# Minibinder variants against an Enterococcus HicB-like antitoxin

The target was the HicB-like antitoxin of toxin-antitoxin system domain-containing protein from Enterococcus.

Target sequence: MIFYGKSPIIVYPAIFSPENNTYNVTFPDVAEAITFGEDIPEDVIMAQSALGLALYERTQIPPASSPKDIHLKSDEDFVVMISLDLNEYRRKNHAKIVRKNTSIPEWLNILAEKENINFSQTLTDALKQKLGV

Starting binder: SEEQEDRREEFDREAIRLLRRLMRSRRDPEALLEAFRELARFVRDILSPEDREELDAIQAEAEEHGFDPEEQAEAARAVMEVLVVRAGQELLRQ

Predicted structure:
Amino acid sequence: MIFYGKSPIIVYPAIFSPENNTYNVTFPDVAEAITFGEDIPEDVIMAQSALGLALYERTQIPPASSPKDIHLKSDEDFVVMISLDLNEYRRKNHAKIVRKNTSIPEWLNILAEKENINFSQTLTDALKQKLGV
Amino acid sequence: SEEQEDRREEFDREAIRLLRRLMRSRRDPEALLEAFRELARFVRDILSPEDREELDAIQAEAEEHGFDPEEQAEAARAVMEVLVVRAGQELLRQ
Repeated sequence: MIFYGKSPIIVYPAIFSPENNTYNVTFPDVAEAITFGEDIPEDVIMAQSALGLALYERTQIPPASSPKDIHLKSDEDFVVMISLDLNEYRRKNHAKIVRKNTSIPEWLNILAEKENINFSQTLTDALKQKLGV
Repeated sequence: SEEQEDRREEFDREAIRLLRRLMRSRRDPEALLEAFRELARFVRDILSPEDREELDAIQAEAEEHGFDPEEQAEAARAVMEVLVVRAGQELLRQ
């Protein structure tokens, strides 16, 4: 079976551990996904970002633990289920600028510099248009 | 292993401490740059050669232009979150 639609929403348990008046965030199933925030809404946003950063290049993602099976090390810790649309994350969060070797004719480079054209933005816009994003 | 888990916990603790320092410095351009330098030093030797090259390029731009705290503090955090995750991935491979 071939699927052409969106990937399903992924959901992982996160452990929120208090530190001072804020929380550190870790994921038992995704060890490299760590972050923190200044309040619960920011913690959730940052947790989603950390999860996406950890998983967006993976072809296979780890299975998620059930929240019932999470063993908390402290009575003050708690579990928050963090959801993410990973394909949407991949489309929106190629914000990390990846240097690629490209070449263009010298005459075109000279003209683009004279017009003060931003090469990186122009390439990005053209790729987005060709990919329909 | 227990040794890998302990090393990972130490990495996580220090990474979070340094990320928190970066955000506490977000309104002072000199403090923000110094916090960025400290976090960069922390991850640099762990990162892959490709990611290290990217870090060096970003740091060179920051050293040349400084940070505008009102416009660039969130960008600095976003960059460092990426690099912390990537450094953590390298540790898992060892």

All structures and outcomes described here were predicted computationally, not measured.

## E81→S

Binder E81, in helix 4, hydrogen-bonded to target T35 and packed against M46. The variant's predicted interaction lost strength against the starting design. No reliable pose emerged; serine may have been too short or lacked a needed charge.

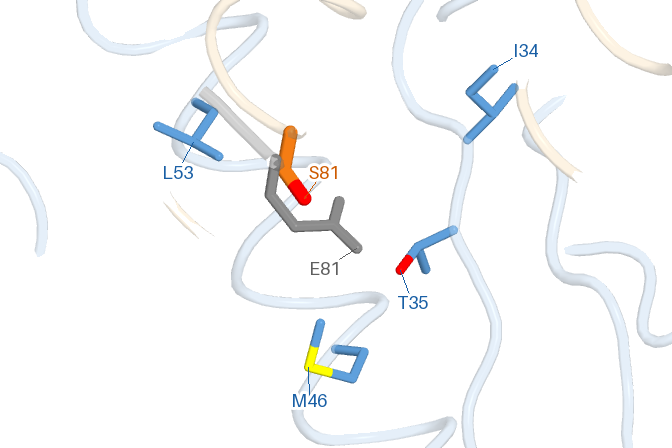
E81→S, with the old side chain gray, the new one orange, and target I34, T35, M46 and L53 blue. Dashes in these pictures mark polar contacts in a single prediction; a bond that most other predictions lack is treated as absent in the text.

## D51→E

Binder D51, in helix 3, had no consistent target contact. Under D51→E, the interface was predicted to become weaker. The binder could not be placed reliably, and the contacts offered no explanation.

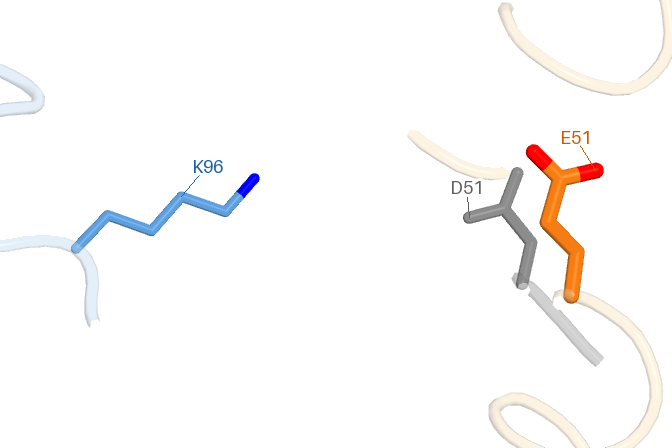
D51→E with target K96.

## Q89→N

Binder Q89, in helix 4, touched target E32 and hydrogen-bonded to the A54 backbone. The mutation severely compromised predicted affinity. The pose was uncertain, but the shorter amide probably could not reach that backbone.

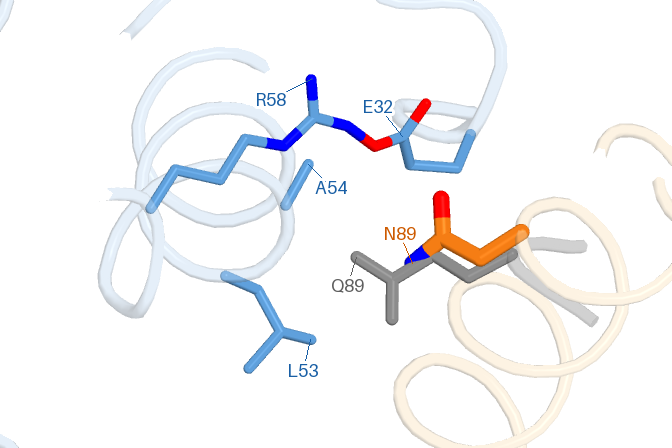
Q89→N with target E32, L53, A54 and R58.

## I16→N

Binder I16, in helix 1, lay against target strand residues N24 and F36. The modelled interaction lost much of its strength. No dependable pose was found; a polar amide presumably suited this partly aromatic surface poorly.

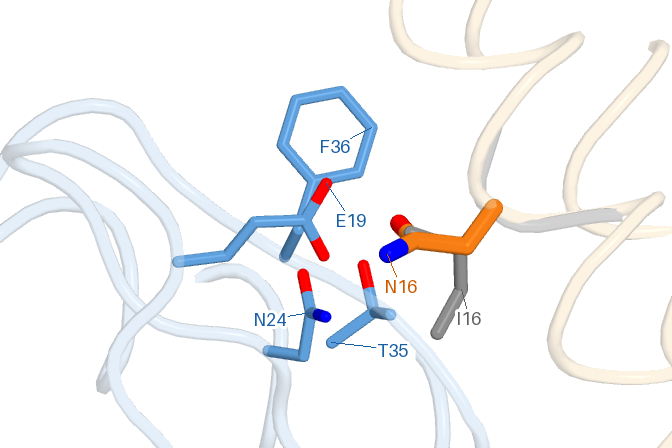
I16→N laid onto the earlier pose, with target N24, T35 and F36.

## E61→L

Binder E61, in helix 3, made no stable contact with the target. Under E61→L, the modelled interface became stronger, and this variant became the running best. In a shifted pose, L61 met target L111 and I117, a hydrophobic patch likely to favor leucine over a carboxylate.

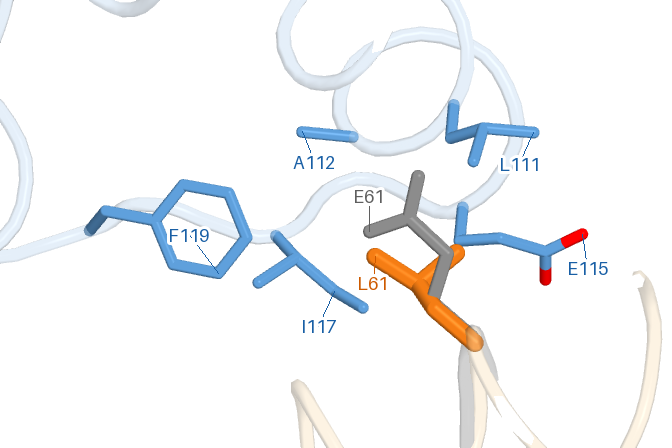
E61→L with target L111, I117 and F119, the old binder laid onto the new pose.

## I16→L

In the running best, binder I16 touched target N24. Introducing leucine greatly improved predicted affinity, and the mutation was kept. L16 contacted target N24 and T35, while the pose shifted to bring binder E81 against target M46 and binder L92 against target E32. Leucine, which branches farther from the backbone, may have fitted the strands better.

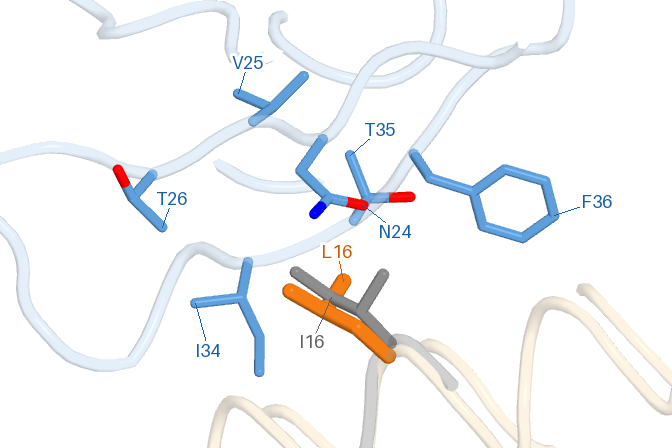
I16→L with target N24, I34, T35 and F36.

## R8→V

Binder R8, in helix 1, rested on target A31. The variant's predicted interaction lost strength against the running best. Valine only grazed A31, suggesting that this loop required a longer side chain.

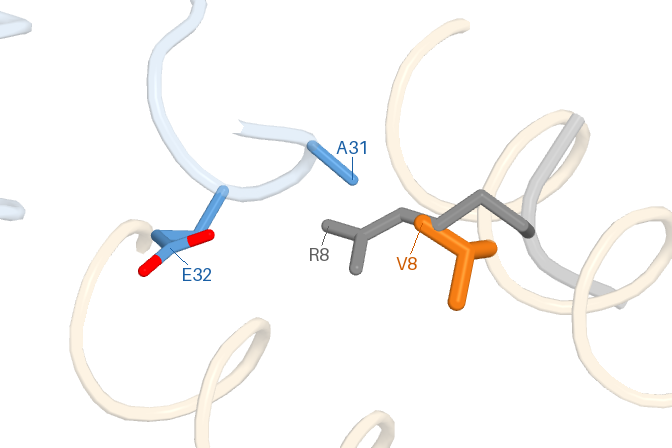
R8→V with target A31 and E32.

## L19→F + E64→T

Binder L19, in helix 1, contacted target F36; binder E64, in helix 3, had no regular partner. The interface was predicted to become much weaker. F19 still met F36 and T64 remained free, but the pose moved and binder V84 left target I34. The ring's bulk may have been responsible, although neither mutation was tested alone.

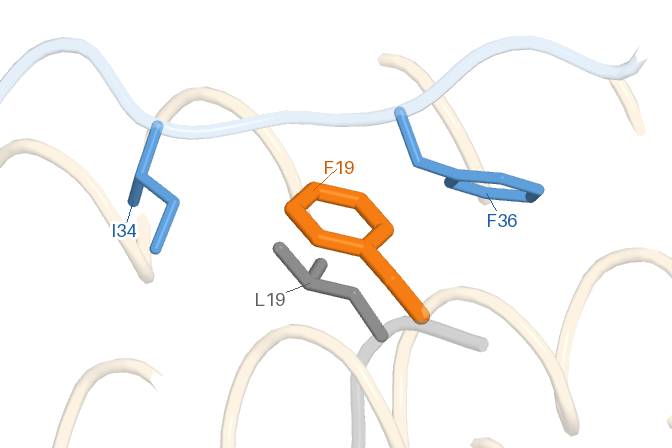
L19→F with target I34 and F36.

## R20→G

Binder R20, in helix 1, formed a salt bridge with target E19, hydrogen-bonded to T22 and N24, and lay against F36. Glycine sharply reduced predicted affinity. The binder adopted a different pose, with G20 just brushing target M46, so arginine's polar network had probably anchored the helix.

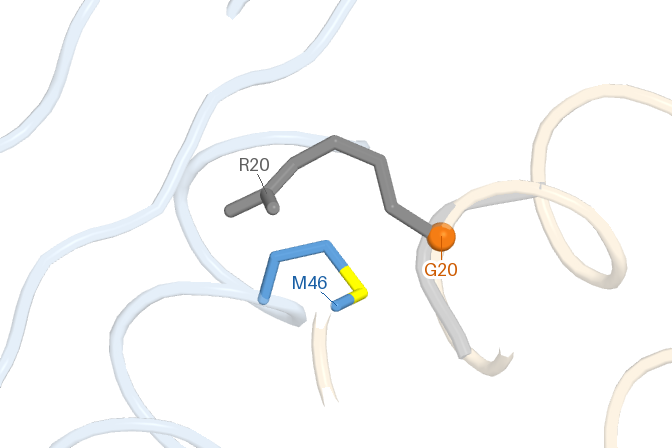
R20→G with target M46, the old binder laid onto the new pose.

## R8→M + D12→T

In helix 1, binder R8 and D12 touched target A31 and I34, respectively. The modelled interaction gained strength over the running best, and both mutations were carried forward. M8 and T12 kept those partners, while a shift brought binder F11 and L16 onto target I34. Uncharged side chains plausibly suited this nonpolar patch, though their separate contributions were unresolved.

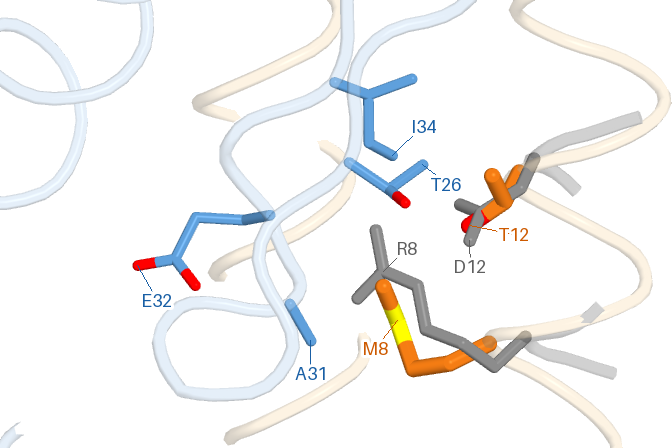
R8→M + D12→T with target T26, A31, E32 and I34.

## E81→D

Binder E81 still hydrogen-bonded to target T35 and touched M46. Under E81→D, the predicted interface became neither stronger nor weaker, and the running best stood. D81 made only marginal contacts, but binder R77 gained a hydrogen bond to target T35. That bond or the retained charge might explain why aspartate was tolerated where serine had not been.

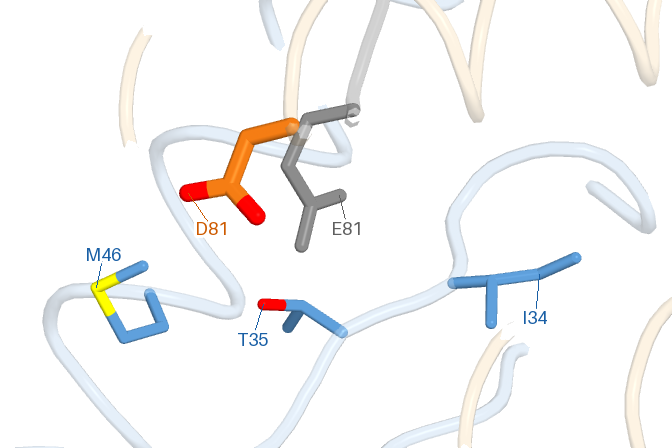
E81→D with target I34, T35 and M46.

## D68→F + R77→Y

Binder loop residue D68 had no lasting contact. Binder R77, in helix 4, packed against target F36 and M46, hydrogen-bonded to the F36 backbone and formed a salt bridge with E42. Predicted affinity was roughly conserved, and the pair was not kept. F68 found no partner, while Y77 preserved the packing and hydrogen-bonded to target T35, perhaps offsetting the lost polar contacts.

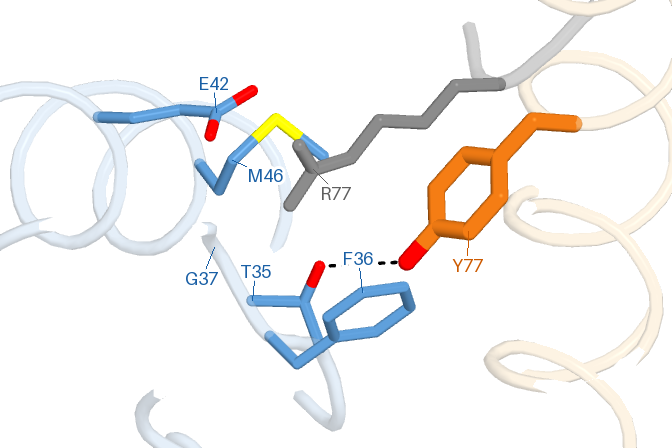
R77→Y with target T35, F36, E42 and M46.

## L16→A

Binder L16 sat among target N24, I34 and T35. The variant's predicted interaction lost considerable strength against the running best. Alanine scarcely reached N24, suggesting that this site needed bulk as well as nonpolar character.

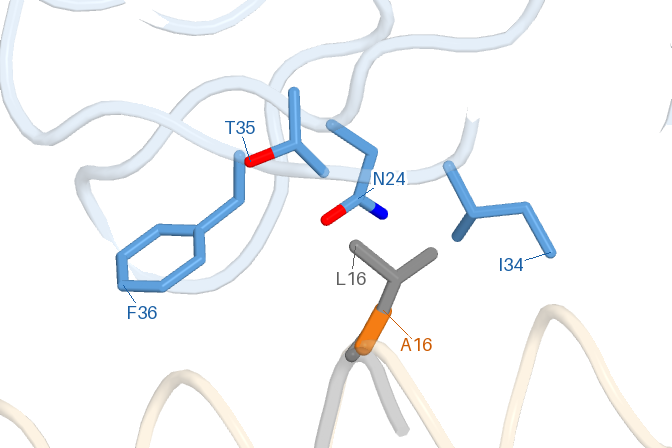
L16→A with target N24, I34, T35 and F36.

## V85→R

Binder V85, in helix 4, contacted target E32, L53 and A54. Under V85→R, the modelled interface became far weaker. Arginine touched the same residues in a shifted pose, but was probably too large or too polar for this mostly hydrophobic site.

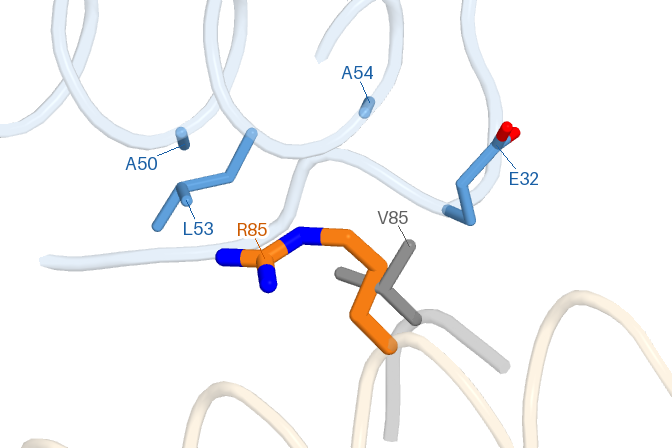
V85→R with target E32, A50, L53 and A54.

## L19→I + A57→E

Binder L19 lay on target F36, and binder A57, in helix 3, grazed target I117. Together the mutations compromised predicted affinity. I19 retained its partner, whereas E57 had no steady one. Altered branching at 19 or charge near a hydrophobic patch at 57 could have been responsible.

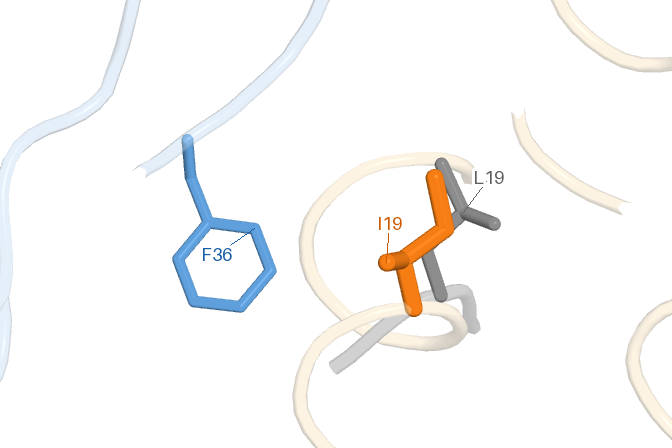
L19→I with target F36.

## Q72→M

Binder Q72, in helix 4, lightly touched target W107. The modelled interaction kept about the strength of the running best, which was retained. M72 reached target F119, but binder E54 lost target S120 and binder V79 lost target L123, possibly cancelling any gain.

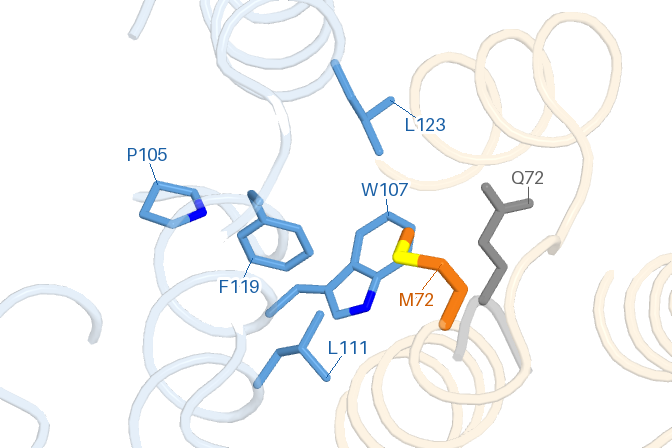
Q72→M with target W107, F119 and L123.

## E54→V

Binder E54, in helix 3, contacted target F119, S120 and L123, hydrogen-bonding to the side chain and backbone of S120. Valine left predicted affinity about the same and was not adopted. In a shifted pose it met target P105 and W107, suggesting that those hydrogen bonds were replaceable.

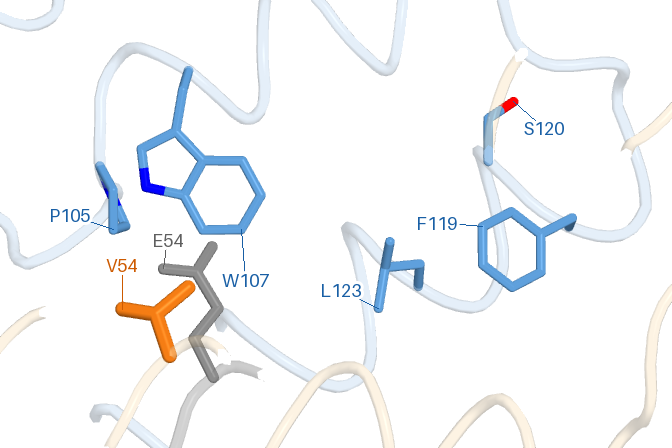
E54→V with target P105, W107, F119, S120 and L123.

## Overall best: R8→M + D12→T + I16→L + E61→L

This design was predicted to bind far more strongly than the start, with a confidently modelled interface.

Final binder: SEEQEDRMEEFTREALRLLRRLMRSRRDPEALLEAFRELARFVRDILSPEDREELDAIQALAEEHGFDPEEQAEAARAVMEVLVVRAGQELLRQ

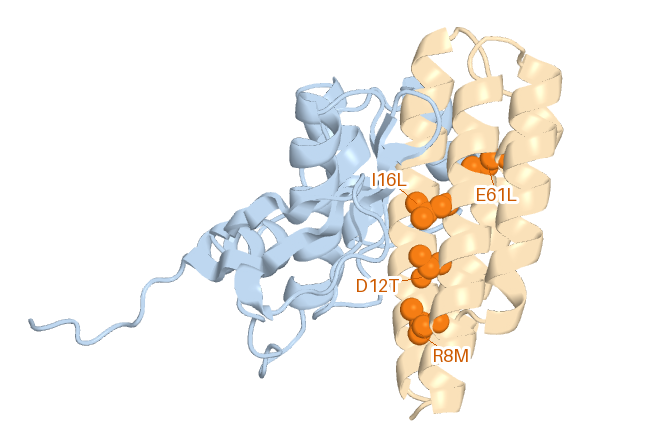
The final complex, with the target pale blue, the binder pale orange and the mutated side chains as orange spheres.

## What the predictions favored

Along binder helix 1, the predictions favored leucine at 16 against the target's strands, and arginine at 20 for its polar network with target E19, T22 and N24. Methionine at 8 and threonine at 12 were favored as a pair over target A31 and I34. Leucine remained preferred at 19, although its alternatives were tested only alongside other mutations.

In helix 3, leucine at 61 suited target L111 and I117. In helix 4, the predictions favored an acidic residue at 81, compact valine at 85 against target L53 and A54, and glutamine at 89 to reach the target backbone. Binder positions 54 and 72, and 68 with 77, tolerated the substitutions tried without benefit.

The predictions argued against a small or polar residue at binder position 16, glycine at 20, arginine at 85, and shortening to valine at 8, serine at 81 or asparagine at 89. Even the conservative D51→E was disfavored, so a lack of direct contacts did not guarantee that a position was free to change.